A patch of exposed β-strands poses a mixed chemical problem. Its nonpolar side chains favor burial, while its charged groups and free backbone edges need new partners if they give up their water. The site on this target, a C-type lysozyme inhibitor domain-containing protein from Neisseriaceae, sets phenylalanines close to acidic residues, and the binder, an antibody Fv, has to accommodate both.

Target sequence: MKHIASILLLALGMTAQATYAAPAKDLPLDDTNCIAQPLTVKRGETYHFRNTAGNVVLTIRPVSPDIIVKGPDGKRIALEKGTDIENGDGFSFADLDRKGRYSITFPRAGKVEQLCVNAAG

Starting Fv: VH: QVQLVQSGAEVKKPGSSVKVSCKASGYTSNSLYISWVRQAPGQGLEYLGYIRTDINLVNYNEKFKGRVTITADKSTSTAYMELSSLRSEDTAVYYCARHRGINMAHGGLDVWGQGTMVTVSS VL: DVVMTQSPLSLPVTLGQPASISCRSSQSLVNSDGNTYLNWFQQRPGQSPRRLIYKVSNRDSGVPDRFSGSGSGTDFTLKISRVEAEDVGVYYCMQKLGSQITFGQGTKLEIK

Co-folded model of the target and the binder:
């Protein structure tokens, strides 16, 4: 598929179409199911992860209300805002109750200080 | 089988604080998901906030933000609600109620405590 | 802020007759997952509230089948097919959209 896109660019003298999706990136989760260090994201960047446990909670710090999360069925999952009990900081979260592949799109460039996908409950 | 048992009635002066406890029994989980709701005499139900200990989450009704503090002690399966700067309008029965499940699939507030009367009078 | 409005606020009903309570929201209660988190509660005199219905139409265990919930979007209804003496009390609808919970004002059901 990448070779077909390259051939089209040569034939038309055009840049790749704006609708051409960026390559898939996996969330760089460690064995605690969190990013090991802060993640720098570019505008429009999309990351993926697989929910194998079924009942997990996505948490993102700092609060990030405009991030787009989609479930295995391609439907958007709304982020909720919470307050951390211990430090009072805002964070974003979503309960994820379906096994399968999820996507997270960051519409703005920025830095994600913490991101976890841990078993709920 | 799950029960929520609340602390006893309290009489408070304006400007003071009150802390109501809600002990959960019959639980097999080590996490708590508890809402707080109040009812002034002859009035309807008013949501205060909730705590969810699995992700260190607390949320408050914006009307009460700054005056309400919700905490929990997982080792005793007890949630707490503290309301500060009490006014006569805070006279109400205060309830705790349990959420079952994480996404409201089985709905929220399925088990309620017996209520705690808090009277604020000069 | 989501506002929940119940109608009527006072509902005198003859024993054995049907009753219907309306609950309307100021905005759609359909969440991004397609679910609607709308619950109904009964509060008998001197008691804590009791949940009757969750997610619009699901009856809790032990709730008589004369209670039913329906609706979508912004308009929801609790029906009692035949009112009994034990049904006296105040009925509340409740919504969750995002992290906030809002109750209706309550509907007082009385036997006349």
């Amino acid at each position: 598929m990448k070779h077909i896109a390259s051939i089209l660019l040569l034939a038309l003298g055009m840049t790749a179409q704006a609708t051409y999706a960026a390559p898939a990136k996996d969330l760089p989760l460690d064995d605690t199911n969190c990013i090991a260090q802060p993640l720098t994201v570019k505008r429009g960047e999309t990351y993926h992860f697989r929910n194998t446990a079924g009942n997990v909670v996505l948490t993102i710090r700092p609060v990030s209300p405009d991030i787009i999360v989609k479930g295995p069925d391609g439907k958007r999952i709304a982020l909720e805002k919470g307050t951390d009990i211990e430090n009072g900081d805002g964070f974003s979260f979503a309960d994820l109750d379906r096994k399968g592949r999820y996507s997270i799109t960051f519409p703005r460039a920025g830095k994600v200080e913490q991101l976890c996908v841990n078993a709920a409950g | 089988q799950v029960q929520l048992v609340q602390s006893g009635a309290e009489v408070k002066k304006p400007g003071s604080s009150v802390k109501v406890s809600c002990k959960a029994s019959g639980y097999t989980s080590n996490s708590l998901y508890i809402s707080w709701v109040r009812q002034a005499p002859g009035q309807g139900l008013e949501y205060l906030g909730y705590i969810r200990t699995d992700i260190n989450l607390v949320n408050y009704n914006e009307k009460f933000k700054g005056r309400v503090t919700i905490t929990a002690d997982k080792s005793t399966s007890t949630a707490y609600m503290e309301l500060s700067s009490l006014r006569s309008e805070d006279t109400a029965v205060y309830y705790c109620a349990r959420h079952r499940g994480i996404n409201m699939a089985h709905g929220g507030l399925d088990v309620w405590g017996q209520g705690t009367m808090v009277t604020v009078s000069s | 802020d989501v506002v929940m409005t119940q109608s009527p606020l006072s509902l005198p009903v003859t024993l054995g007759q049907p009753a219907s309570i309306s609950c309307r929201s100021s905005q759609s209660l359909v969440n991004s997952d397609g679910n609607t988190y709308l619950n109904w509660f009964q509060q008998r005199p001197g008691q804590s509230p009791r949940r009757l219905i969750y997610k619009v139409s699901n009856r809790d265990s032990g709730v008589p089948d004369r209670f039913s919930g329906s609706g979508s979007g912004t308009d929801f209804t609790l029906k009692i097919s035949r009112v009994e003496a034990e049904d006296v009390g105040v009925y509340y609808c409740m919504q969750k959209l995002g992290s906030q919970i809002t109750f209706g004002q309550g509907t007082k059901l009385e036997i006349k």

All structures and binding effects here are computed rather than measured, and they may be mistaken. Numbering is sequential along each chain. Binder residues are marked VH or VL, and unmarked residues belong to the target.

At the start, CDR-H2 pairs with the backbone of T83 and I85 and covers F91 and F93. CDR-H3 lies near D95, while the VL loops reach A78 and E80. Each mutant is built on, and compared with, the best design so far, called the incumbent.

## Mutant 1: VL G98H

With VL G98H, predicted binding stays put. The CDR-L3 glycine only grazes E80, and histidine does little more, brushing A78 and E80. VH N56 gains contacts with D84 and I85 to no clear benefit, so the starting design remains the incumbent.

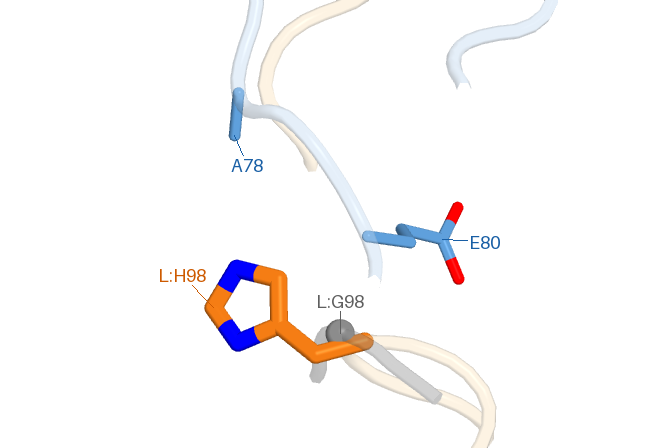
VL G98H beside target A78 and E80, with the old side chain gray, the new one orange and target residues blue. Throughout, dashed lines are the polar contacts of just the one model drawn; the text goes by what most predictions agree on, which may be fewer bonds.

## Mutant 2: VH D54S, VH L57V, VL D33K

If VH D54S, VH L57V and VL D33K are applied, binding is predicted to fall sharply. In the incumbent, VH D54 hydrogen-bonds to the G121 backbone, VH L57 rests on G82, F91 and F93, and VL D33 has no stable partner. The mutant cannot be placed reliably, so its contacts offer no way to apportion blame. All three edits are dropped.

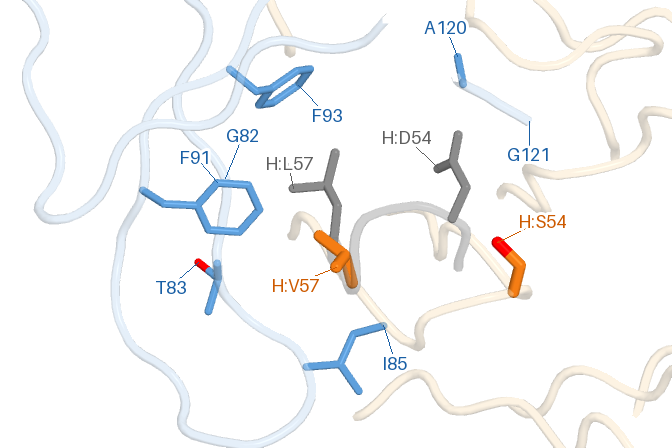
VH L57V and VH D54S, laid onto the earlier pose, with target G82, F91, F93 and G121.

## Mutant 3: VH D54S

Given VH D54S alone, the binder is expected to bind much as before. Serine gives up the bond to G121 and only skims N118. Elsewhere, hydrogen bonds form from VH I55 to R61 and from VL N35 to D97, while VH N59 loses its bond to K81. The aspartate seems dispensable, which casts suspicion on the previous mutant's other edits. The incumbent stands.

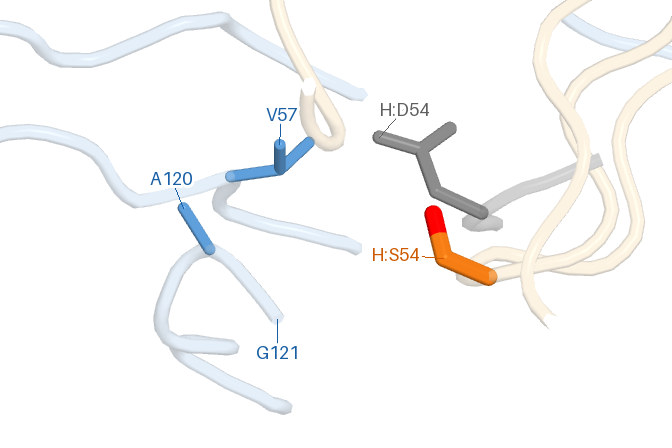
VH D54S with target V57, A120 and G121.

## Mutant 4: VH R52Y

Were the binder to take on VH R52Y, the predicted result would be a large loss of binding. This CDR-H2 arginine forms a salt bridge with D95, whereas tyrosine leans on target V57. That nonpolar contact probably cannot make up for depriving a carboxylate of its positive partner. Arginine stays.

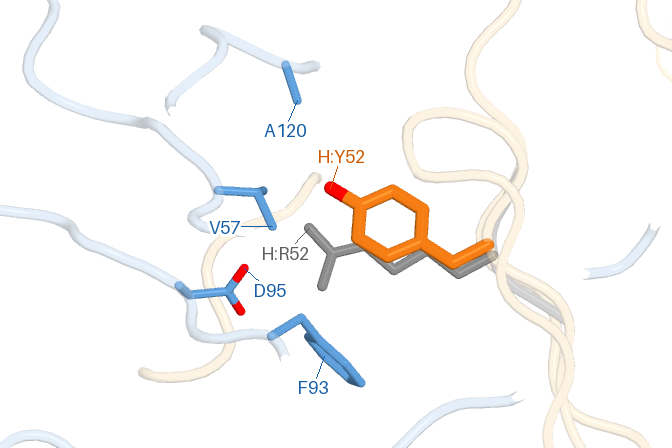
VH R52Y with target V57, F93 and D95.

## Mutant 5: VH I55M, VH V58D, VH I102K

VH I55M, VH V58D and VH I102K leave the modelled hold on the target far looser. The original side chains all cover target surface: VH I55 meets V57, T59, F91 and F93, VH V58 meets T83 and I85, and VH I102 meets N55, D95 and A120. No dependable complex emerges, and the set is discarded. Placing a charge against I85 is one plausible cost, though no edit is isolated.

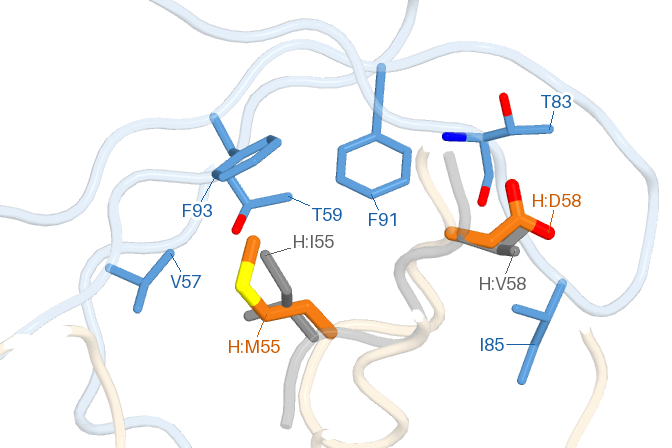
VH I55M and VH V58D with target V57, T83, I85, F91 and F93.

## Mutant 6: VH L57R

With VH L57R, predicted binding drops steeply. Leucine lies against G82, F91 and F93, but with arginine the Fv finds no convincing position. A long, charged side chain is probably hard to fit and costly to dehydrate on this nonpolar patch. Leucine is retained.

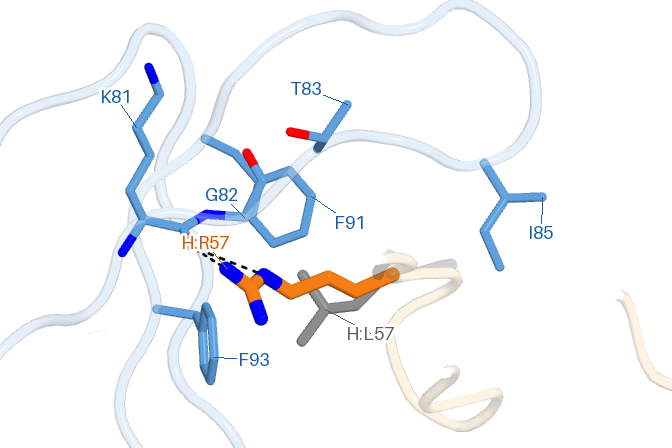
VH L57R with target G82, F91 and F93.

## Mutant 7: VH I55L, VH L57V, VH V58G

If VH I55L, VH L57V and VH V58G are applied, binding is expected to go down. VH L55 no longer reaches F91, although VH V57 keeps the partners that leucine had. VH G58 preserves the backbone bond to T83 but has no side chain to cover T83 and I85. Thinner packing seems to outweigh new contacts from VH Y50 to E80 and VL D33 to A78, and the incumbent stays.

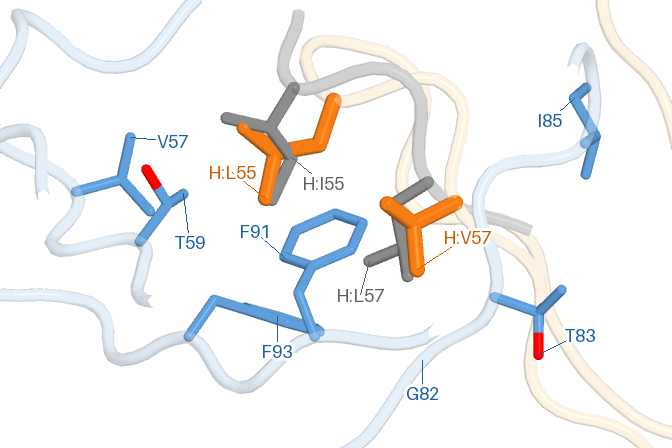
VH L57V and VH I55L with target V57, T59, F91 and F93.

## Mutant 8: VH I51Y, VH L57Y

Given VH I51Y and VH L57Y, the binder is predicted to bind far worse. Aliphatic side chains that rest on I85 and on the phenylalanine patch, respectively, become rigid rings, and the binding geometry turns uncertain. Either tyrosine may be too bulky so close to the paired backbones. Neither is kept.

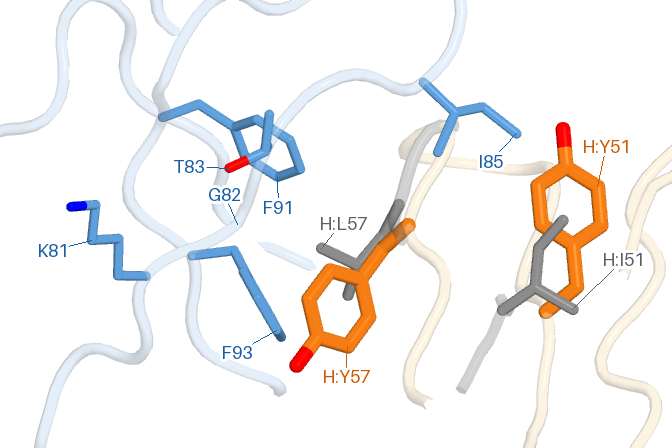
VH L57Y and VH I51Y with target G82, I85, F91 and F93.

## Mutant 9: VH N103K

Were the binder to take on VH N103K, computed binding would be essentially unchanged. The CDR-H3 asparagine touches D95 and hydrogen-bonds to D97. Lysine settles against N55 without bridging to either acid, a reminder that nearby opposite charges need not pair. The edit is not carried forward.

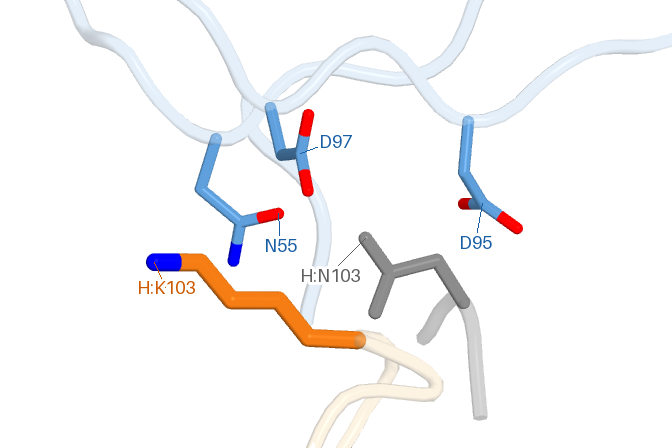
VH N103K with target N55, D95 and D97.

## Mutant 10: VH Y50R, VH R52K

VH Y50R and VH R52K leave the predicted grip much weaker. In the incumbent, VH Y50 merely brushes E80 and F93, while VH R52 pairs with D95. The mutant has no trustworthy placement and is set aside. Lysine keeps the charge but may lack the reach and hydrogen-bond geometry of arginine, although VH Y50R could also be responsible.

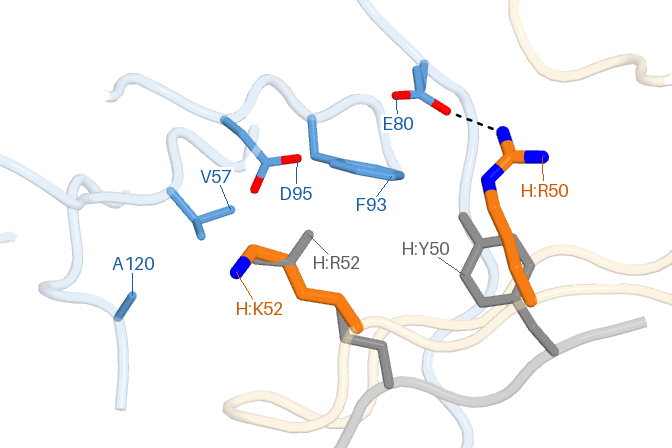
VH R52K and VH Y50R with target E80, F93 and D95.

## Mutant 11: VH V58F

With VH V58F, modelled binding falls a long way. Valine bonds to T83 through its backbone and covers T83 and I85, whereas phenylalanine yields no well-defined complex. The ring may crowd the backbones apart, so valine remains.

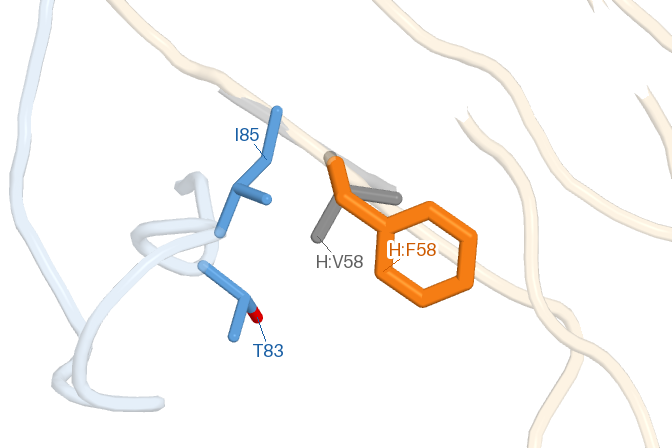
VH V58F with target T83 and I85.

## Mutant 12: VH Y33D

If VH Y33D is applied, binding is predicted to go up. Neither residue at this CDR-H1 position contacts the target consistently, so the effect is presumably indirect. VH S31 now meets G121, and VH N56 hydrogen-bonds to D84 and rests on I85, while VH I102 leaves A120. Replacing the ring may let the neighboring loops settle differently. This mutant becomes the incumbent.

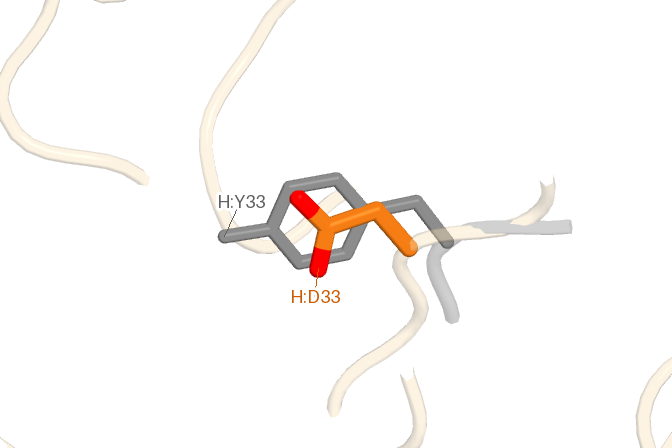
VH Y33D, with no target residue near enough to draw.

## Mutant 13: VH V58A, VH I102R, VL S99N

Given VH V58A, VH I102R and VL S99N, the binder is expected to bind worse. Alanine keeps the backbone bond but loses the packing against T83 and I85, as glycine did, which makes it a plausible cause. VH R102 reaches N55 where the incumbent's isoleucine has no firm partner, and VH M104 loses D95. VL N99, like serine, just grazes E80 and K81. The edits are dropped.

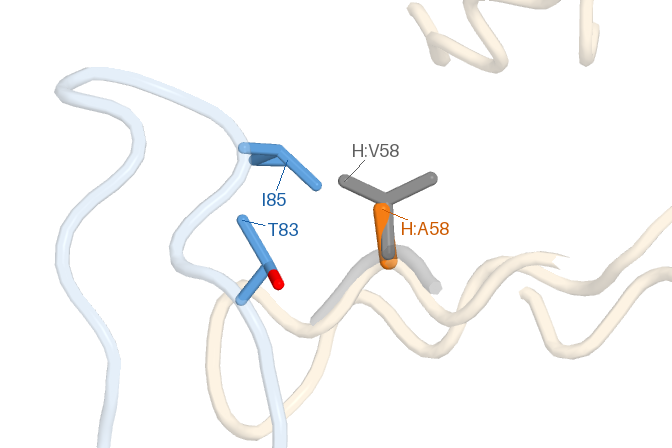
VH V58A with target T83 and I85.

## Mutant 14: VL N31E, VL S32I

VL N31E and VL S32I leave the computed hold tighter than the incumbent's. Glancing CDR-L1 contacts become firm ones, with VL E31 against A78 and VL I32 against R76 and A78. Fuller coverage of this target loop may explain the gain, since the glutamate shows no salt bridge to R76. Both edits join VH Y33D in the incumbent.

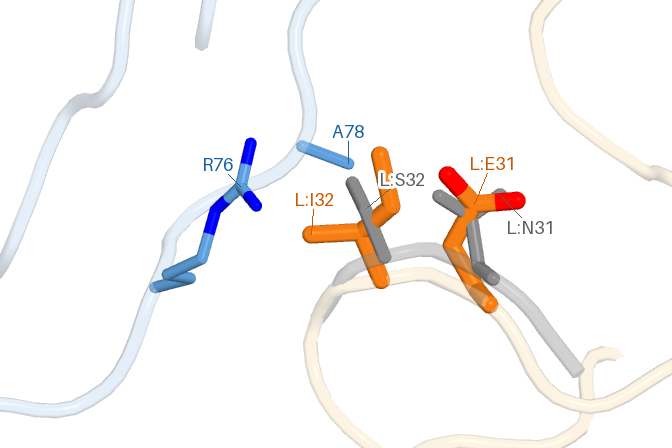
VL S32I and VL N31E with target R76 and A78.

## Mutant 15: VH G107A, VL I32S, VL K96Y

Were the binder to take on VH G107A, VL I32S and VL K96Y, predicted binding would improve. VL Y96 replaces a salt bridge to E80 with a hydrogen bond and packing on the same residue. The restored VL S32 keeps R76 but releases A78. Like glycine, VH A107 makes no lasting contact, yet VH I102 in the same loop now meets A78 and bonds to E80 through its backbone. VH N30 also reaches G121. The credit cannot be divided, and all three edits are kept.

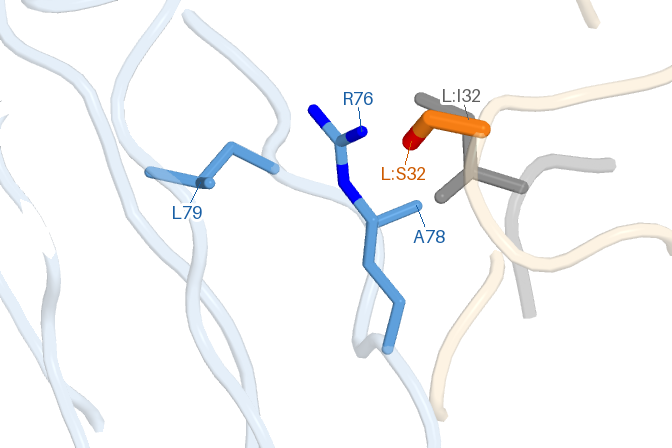
VL I32S with target R76, A78 and L79.

## What the target wants

Mutant 15 is the best design overall, with predicted binding far better than at the start. Its net edits are VH Y33D, VH G107A, VL N31E and VL K96Y.

Final Fv: VH: QVQLVQSGAEVKKPGSSVKVSCKASGYTSNSLDISWVRQAPGQGLEYLGYIRTDINLVNYNEKFKGRVTITADKSTSTAYMELSSLRSEDTAVYYCARHRGINMAHAGLDVWGQGTMVTVSS VL: DVVMTQSPLSLPVTLGQPASISCRSSQSLVESDGNTYLNWFQQRPGQSPRRLIYKVSNRDSGVPDRFSGSGSGTDFTLKISRVEAEDVGVYYCMQYLGSQITFGQGTKLEIK

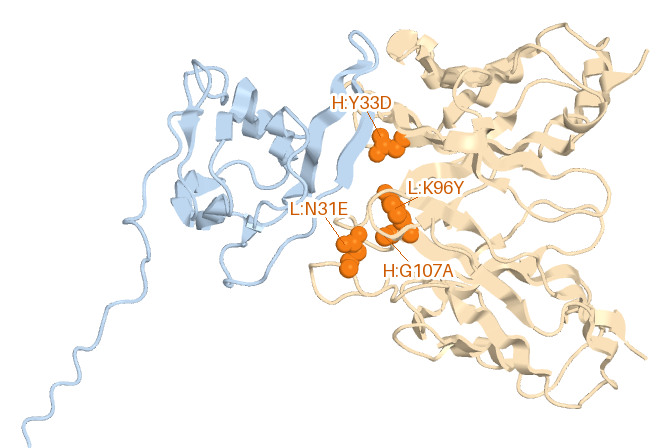
The final complex, with the target pale blue, the binder pale orange and side chains that differ from the start as orange spheres.

The final interface is modelled with confidence and centers on an unchanged CDR-H2. The predictions favor backbone pairing from VH N56 and VH V58 to I85 and T83, supported by medium-sized aliphatic side chains: VH I55 and VH L57 over the phenylalanines, and VH I51 and VH V58 against I85. They also favor VH R52 opposite D95.

Around this core there is more freedom. VH D54, VH N103 and VL G98 each tolerate the replacement tried. The predicted gains come with aspartate at VH 33 and, within groups of edits, glutamate at VL 31 against A78, tyrosine at VL 96 against E80 and alanine at VH 107.

The predictions argue against giving up the arginine at VH 52, placing a charged side chain at VH 57 or adding a ring at VH 58. Less directly, they also discourage trimming the aliphatic core. They favor preserving its fit and refining the loops around it.